An arginine reaches out from a helix on our target, a bacterial PhnB-like domain-containing protein. Beside it lie small alanines and a strand whose backbone is available for hydrogen bonding. We follow a minibinder of 91 residues as it is mutated against this surface. Every structure and outcome here is a prediction from a model, and none has been checked by experiment.

The target sequence is: MPKNTICLWFDKDAEAAARFYAATFPDSAVGDVTRAPGDYPDGKQGEVLVVGFTVAGIPCIGLNGGPTFKHNEAFSFQISTEDQEETDRYWNAIVGNGGQESECGWCKDKWGISWQITPRVLMDALAAGGDEAKRAFNVMMTMKKIDVAAIEAARRG

The starting binder is: SREELRELLARDWDYEISVTVDGVWGFAFVNEDEVEIYAEREDPDVSDEEFAEVVADFDRLIRRAKRRGEMSALVYGAKAALEEARRARRR

The predicted pose of the binder on its target:
């Protein structure tokens, strides 16, 4: 077991979410299921309580803790992409399967978890600093899903 | 084919593991009785020979872990393990 593992709260769909992530992102997996050893306010003995999984190399567990907590933008996964095709693939998978789009490469999945689908060209442009970073930043502020060609053009000036 | 992948995803499995190594995306499905491997080229320039090698190496890795009772650990390190297996092959 990894020393550091992200625990994500779900109402009851942790296993479905883990399977969705494993089918969507590379280097992902669905692992051991732990069932509730006894009843609790939002679940019964024998129901799936914890699912181990990996999302793009990040170790996670999903906890079926019931409806008490909701996700927000204060936590997000940032997925780096190499090109527009990969960017579109992940974006369309998340948004097209019960998610919703937001600004600047952000979206939410069906379970309310926030994702940033971030092409390498955008990361590089912002890291370059100066006028290049300023132009890329300003163009990004007009987008939902990131348009790689528009970022490339903004970098050149 | 994507139809085959959909059929695999519709079944119950104890472990489901996807990796991308050397331009090949592999997706393993494991239960007590079976190991099923689905794969596609991530990089379209991967040769038929290289594709088959990656799939075979992934299949061997999964089956070895299953025999040894090491599937739980492999969930957290499959990409690195496959990369190491492929490096060892080249030695």
């Amino acid at each position: 077991m990894p020393k550091n593992t992200i625990c994500l709260w779900f109402d009851k769909d942790a296993e479905a979410a883990a399977r969705f992530y494993a089918a969507t992102f590379p280097d992902s997996a669905v692992g051991d299921v732990t069932r509730a050893p006894g009843d609790y306010p939002d679940g019964k003995q024998g129901e799936v309580l914890v699912v181990g999984f990996t999302v793009a190399g990040i170790p996670c567990i999903g906890l079926n803790g019931g409806p008490t907590f909701k996700h927000n933008e204060a936590f997000s996964f940032q997925i780096s992409t190499e090109d527009q095709e990969e960017t579109d693939r992940y974006w369309n998978a998340i948004v097209g399967n019960g998610g919703q789009e937001s600004e600047c490469g952000w979206c939410k999945d069906k379970w309310g978890i926030s994702w940033q689908i971030t092409p390498r060209v955008l990361m590089d442009a912002l890291a370059a600093g100066g006028d290049e970073a300023k132009r890329a930043f300003n163009v990004m502020m007009t987008m939902k899903k990131i348009d790689v060609a528009a970022i490339e053009a903004a970098r050149r000036g | 084919s994507r139809e085959e992948l959909r059929e695999l995803l519709a079944r119950d499995w104890d472990y489901e593991i996807s990796v991308t190594v050397d331009g090949v995306w592999g997706f393993a499905f494991v239960n007590e009785d079976e190991v099923e491997i689905y794969a596609e080229r991530e990089d379209p320039d991967v040769s038929d020979e290289e594709f088959a090698e990656v799939v075979a190496d992934f299949d061997r890795l999964i089956r070895r872990a299953k025999r040894r009772g090491e599937m739980s650990a492999l969930v957290y390190g499959a990409k690195a393990a496959l990369e190491e297996a492929r490096r060892a092959r080249r030695r």

In the starting model, the binder's first strand pairs with the target's backbone at Asp27, Ser28 and Val30. Its first helix and second strand lean against the target helix carrying Arg19, Ala22 and Ala23, while its third helix reaches toward Met1, Pro2 and Pro59. Each mutant is built on the running best and compared with it.

We begin with L8I in the first helix and V19F in the first strand. Predicted affinity is much lower. Binder Leu8 only grazes target Arg19, and binder Val19 only grazes target Asp27, yet the mutant has no reliable docked structure. Such faint contacts do not explain the loss.

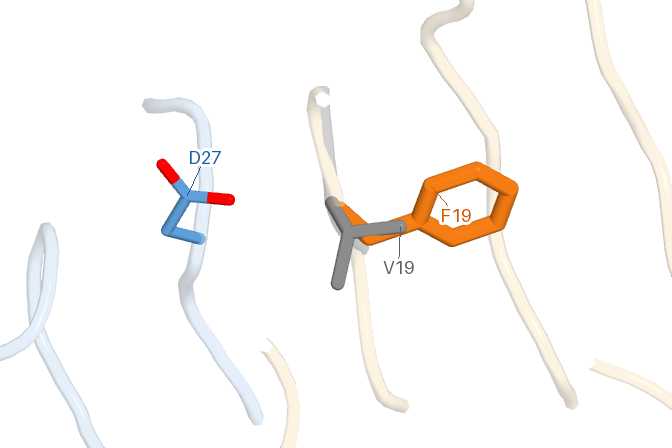
V19F beside target Asp27, with the old side chain in gray, the new one in orange and target residues in blue. These views use one predicted model apiece and draw its polar contacts as dashes; some don't hold up in repeat predictions, and the text doesn't count them.

The next mutant combines L9V, F27Y and K79A, and it is strongly disfavored by the calculation. In the starting binder, Leu9 of the first helix and Phe27 of the second strand cover target Ala23, while Lys79 of the third helix forms a salt bridge with target Asp27. The model cannot place the mutant with confidence, and we cannot separate the mutations' effects.

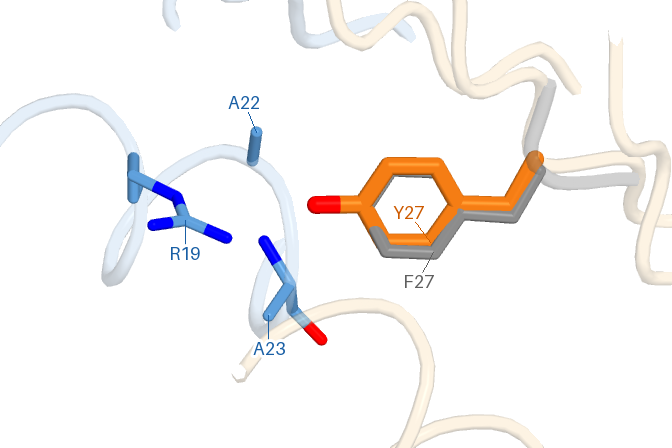
F27Y with target Arg19, Ala22 and Ala23.

With L8F alone, computed binding goes down sharply. Again there is no dependable pose. Since leucine here hardly meets the target, the aromatic ring may disturb the binder's own packing.

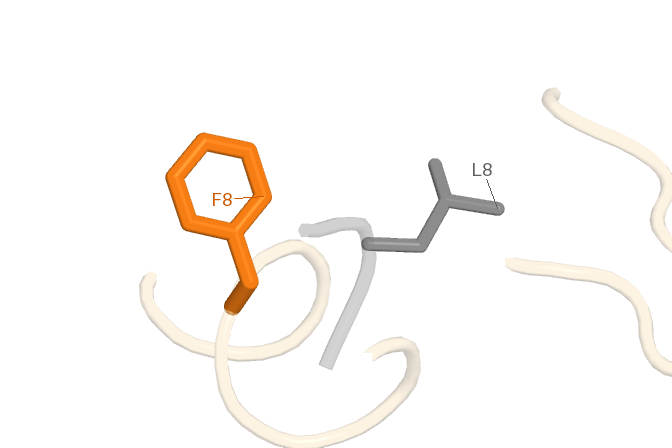
L8F laid onto the earlier design's pose, with no target residue close enough to draw.

Y76R, in the third helix, ranks far worse. The binder's tyrosine rests against target Met1, Pro2 and Pro59, and with arginine the docking becomes uncertain. That largely nonpolar patch plausibly suits a flat ring better than a flexible, charged chain.

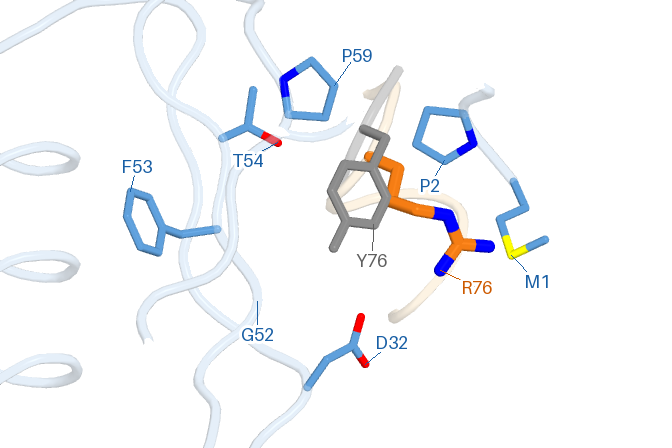
Y76R with target residues including Met1, Pro2 and Pro59.

Together, L9V, Y76F and K79F are predicted to be highly deleterious. They shorten the side chain over target Ala23, remove the tyrosine hydroxyl and take away the charge facing target Asp27. No trustworthy complex emerges to show which matters most.

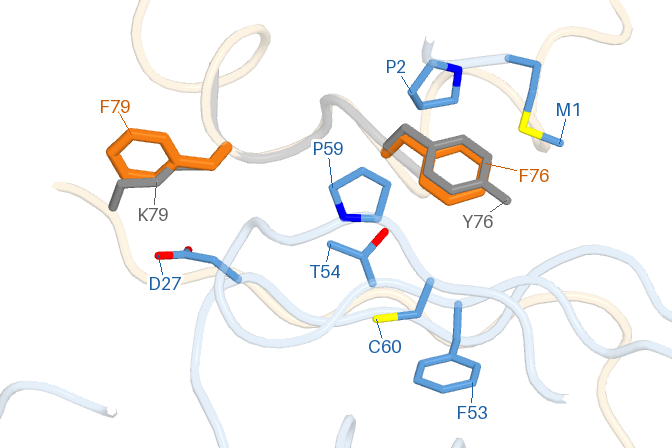
Y76F and K79F laid onto the earlier design's pose, near target Pro2, Asp27 and Pro59.

Now take E16R and S18N, both in the first strand. Predicted affinity is much higher, and this becomes the running best. Binder Ser18 hydrogen bonds to the backbone of target Ala22, Phe25 and Ser28. Asparagine's side chain bonds to the backbone of Ala22, Phe25 and Asp27 and also lies against Pro26, while the main chain stays paired with Ser28. Binder Tyr76 gains a hydrogen bond to the backbone of target Cys60.

Arg16, meanwhile, trades a salt bridge with target Arg19 for a like charge beside it, and the binder's Leu9 and Arg11 lose their backbone bonds to that residue. The asparagine therefore looks the likelier source of the gain, although no mutant isolates it.

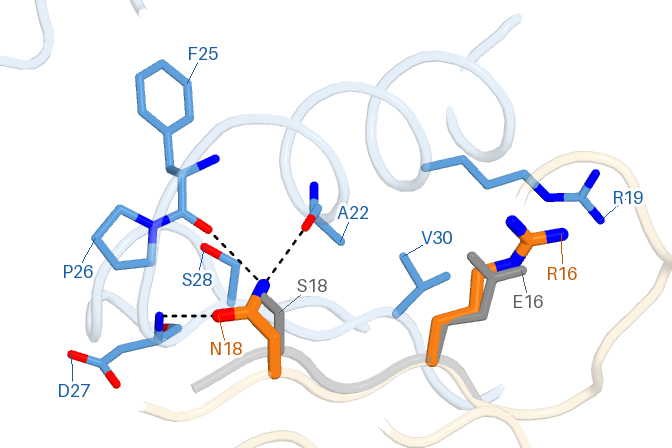
S18N and E16R with target residues including Arg19, Ala22, Phe25, Pro26 and Asp27.

For Y15H, in the same strand, computed binding goes down steeply. Histidine, like tyrosine, sits on target Gly31 and hydrogen bonds to Asp32, so the contacts leave this result unexplained.

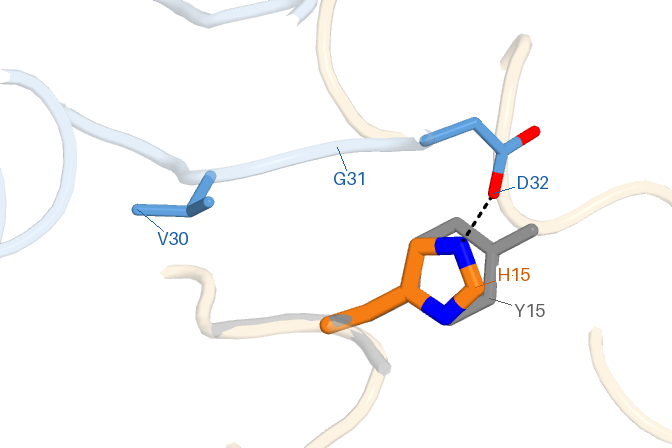
Y15H with target Val30, Gly31 and Asp32.

The combination of R16M, N31D and A80E is favored by the calculation and carries forward as the running best. Binder Met16 keeps the packing against target Arg19 and Val30, along with the backbone pairing to Val30, without bringing positive charges together. That relief is a reasonable explanation. Still, binder positions 31 and 80, in the second strand and third helix, could contribute despite making no lasting target contact.

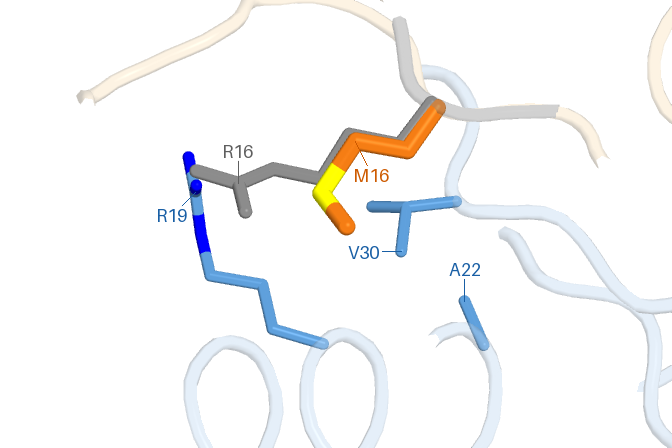
R16M with target Arg19, Ala22 and Val30.

Pairing M16R with F27E ranks worse. The like charge returns beside target Arg19, this time without the packing. Glutamate at binder position 27 gives up the ring's contact with target Ala22 and Ala23, and binder Leu9 also slips off Ala23. Both repulsion and lost nonpolar cover may be involved.

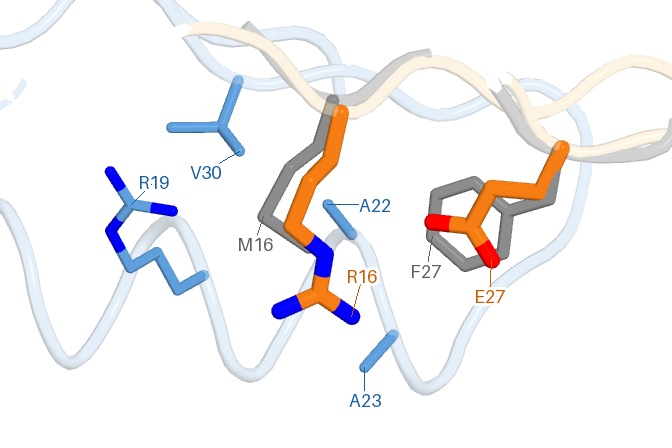
M16R and F27E with target Arg19, Ala22, Ala23 and Val30.

With D14F, M16E and K79N, predicted affinity is far lower. Binder Glu16 restores the salt bridge to target Arg19, but Asn79 cannot form one with target Asp27, and binder Thr20 loses its backbone bond there. Position 14, in the first strand, only skims the target with either side chain. Regaining a charge pair does not rescue this combination.

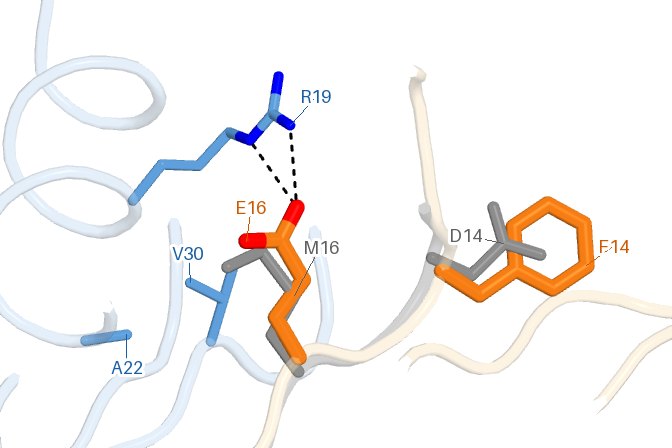
M16E and D14F with target Arg19, Ala22 and Val30.

D12E, V75A and Y76K together are disfavored by the calculation. Binder Asp12, in a loop, sits near target Glu15 and forms a salt bridge with Arg19, which the longer glutamate only brushes. In the third helix, Ala75 keeps a backbone bond to target Thr54 but loses valine's packing across Ala29, Val30 and Gly31. Lys76 scarcely reaches target Pro2 and gives up Pro59 and Cys60. Any of these losses could matter.

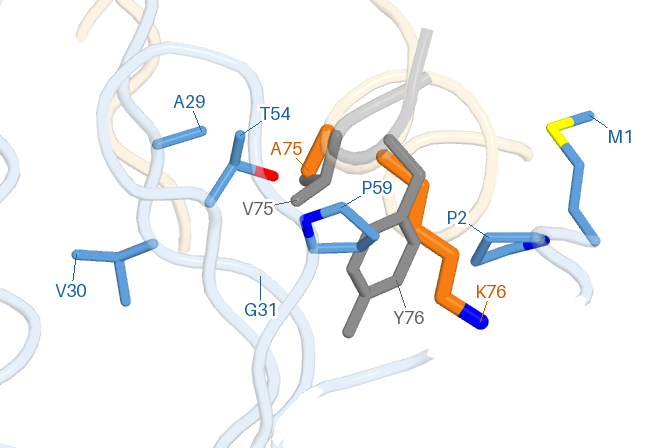
V75A and Y76K with target residues including Pro2, Ala29, Val30, Gly31 and Pro59.

Next come Y15L, Y76P and K79E, which rank far worse. The model finds no convincing pose. The binder loses the rings that meet target Gly31 and Pro59, takes a proline into a helix, and puts an acid where lysine pairs with target Asp27. Each is a plausible liability.

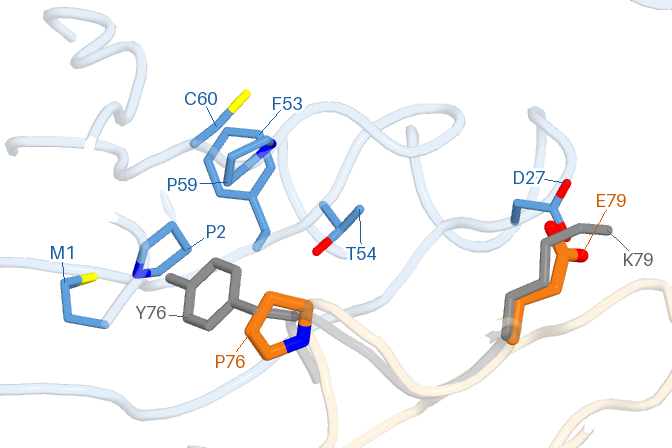
Y76P and K79E laid onto the earlier design's pose, near target Pro2, Asp27 and Pro59.

For L9V, N18T and V75P, computed binding goes down a long way. The placement is unreliable, so we can only infer why. Threonine lacks the amide with which binder Asn18 holds the target backbone, proline may distort the third helix, and valine may fall short of target Ala23.

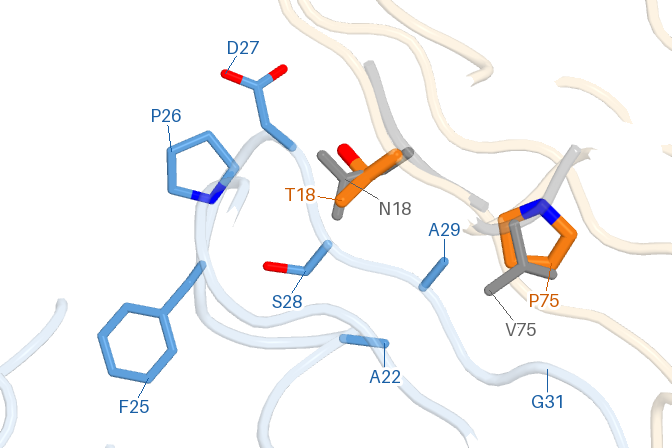
N18T and V75P with target residues including Ala22, Phe25, Asp27 and Gly31.

L9A on its own is predicted to be strongly deleterious. The binder's leucine lies against target Ala23, whereas alanine makes no stable contact. The position seems to need nonpolar reach, which also fits the poor showing of every mutant containing L9V.

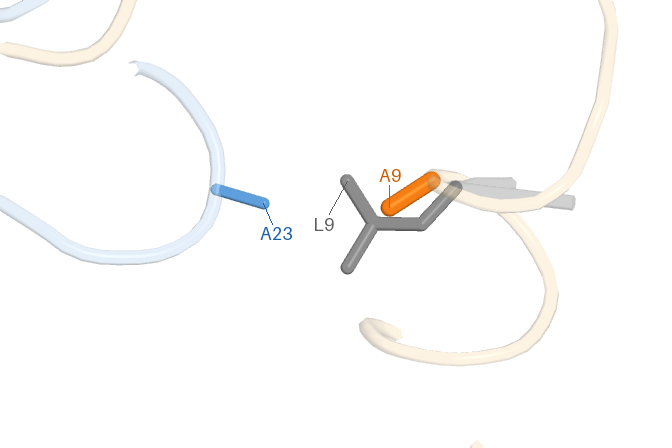
L9A with target Ala23.

When V19P, F27Y and Y76W are combined, predicted affinity is much lower. Binder Trp76 spreads over target Met1, Pro2, Gly52 and Pro59 but loses the hydrogen bond to Cys60. Binder Tyr27 leaves the target's alanines, and Pro19, still only grazing target Asp27, may strain the first strand. Broader contact at one spot does not guarantee a better design.

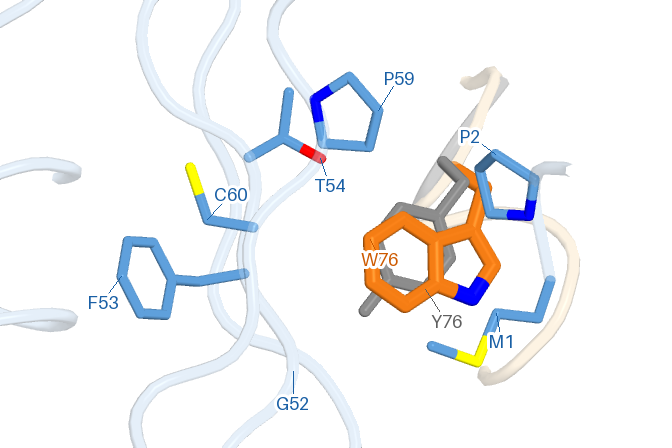
Y76W with target residues including Met1, Pro2, Gly52, Pro59 and Cys60.

R41Y, in the binder's third strand, ranks better and becomes the running best. Neither side chain touches the target consistently, so the contacts offer no explanation. An effect on the binder's own fold is possible.

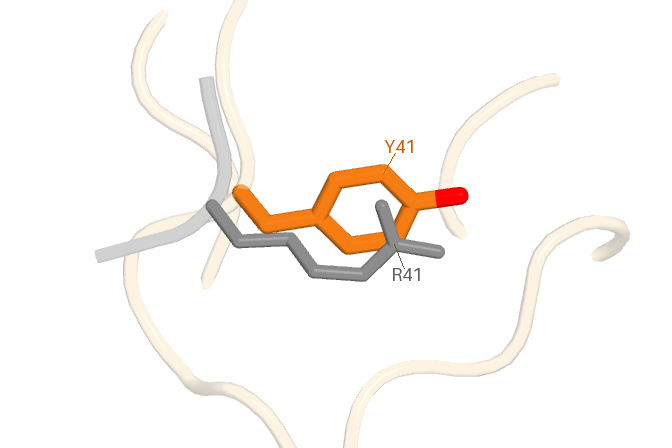
R41Y, with no target residue close enough to draw.

N18D with V75E is heavily disfavored by the calculation. No credible pose remains. Aspartate lacks the hydrogen bond donor that binder Asn18 offers the target backbone, and glutamate puts a charge where binder Val75 lies against target Val30, Gly31 and Phe53. Either could account for the drop.

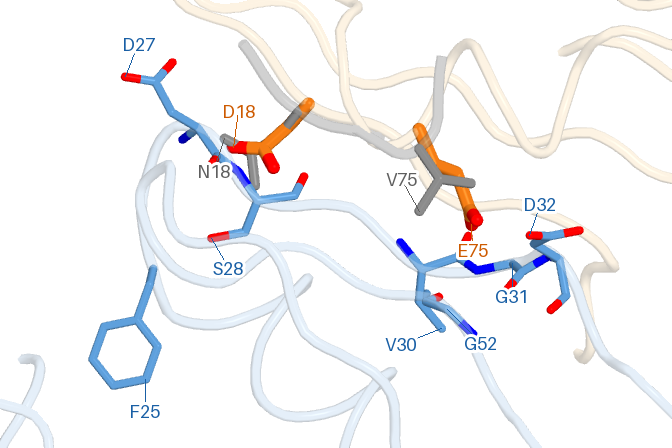
N18D and V75E laid onto the earlier design's pose, near target Phe25, Asp27, Val30 and Gly31.

With E36V and K79R, computed binding goes down. Binder Arg79 keeps the salt bridge to target Asp27 but loses lysine's packing against it. Position 36, in the third strand, has no regular target contact either way. Charge alone may not be enough at 79, though the pair leaves that open.

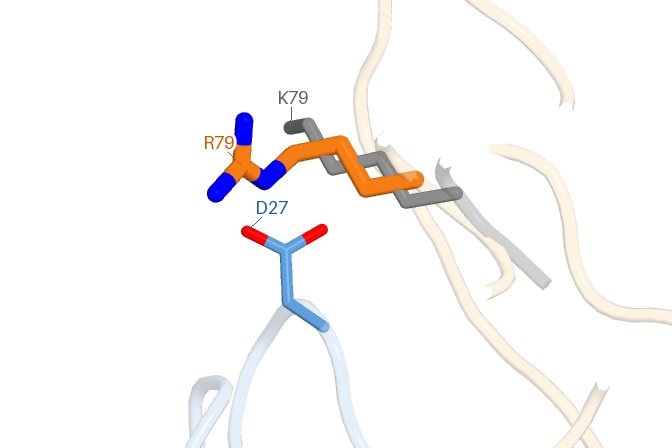
K79R with target Asp27.

The overall best is the mutant that introduces R41Y. Relative to the start it carries E16M, S18N, N31D, R41Y and A80E, ranks far better, and has a confidently predicted interface.

Its sequence is: SREELRELLARDWDYMINVTVDGVWGFAFVDEDEVEIYAEYEDPDVSDEEFAEVVADFDRLIRRAKRRGEMSALVYGAKEALEEARRARRR

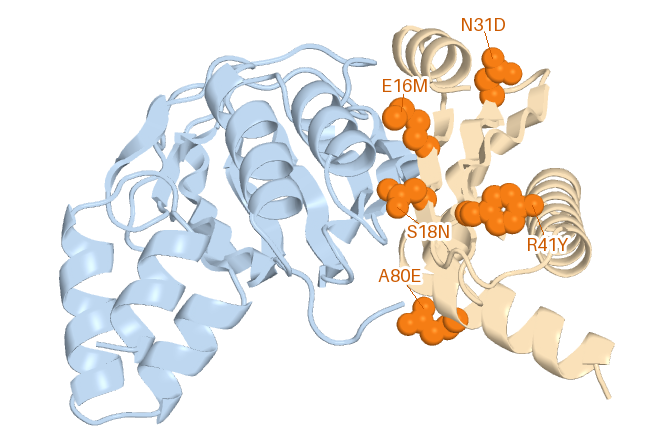
The final complex, with the target in pale blue, the binder in pale orange and side chains that differ from the start as orange spheres.

So what does this target want? The predictions favor a binder strand paired with the target's backbone at Ser28 and Val30, with asparagine at binder position 18 bonding into the neighboring loop and uncharged methionine at 16 lying against target Arg19 and Val30. They favor nonpolar cover for target Ala23 from the binder's Leu9 and Phe27, and valine at 75 over the target strand. Tyrosine is preferred at binder position 15, over target Gly31, and at 76, where it meets the target's prolines and bonds to the Cys60 backbone. The binder's Asp12 and Lys79 supply charges that complement target Arg19 and Asp27.

The calculations argue against shrinking binder Leu9, enlarging Leu8, or swapping Tyr15 for histidine or Tyr76 for arginine. More tentatively, since the evidence comes from combined mutations, they discourage prolines in the contacting strand and helix, charges on the nonpolar patches, and the loss of the amide at position 18 or the lysine at 79.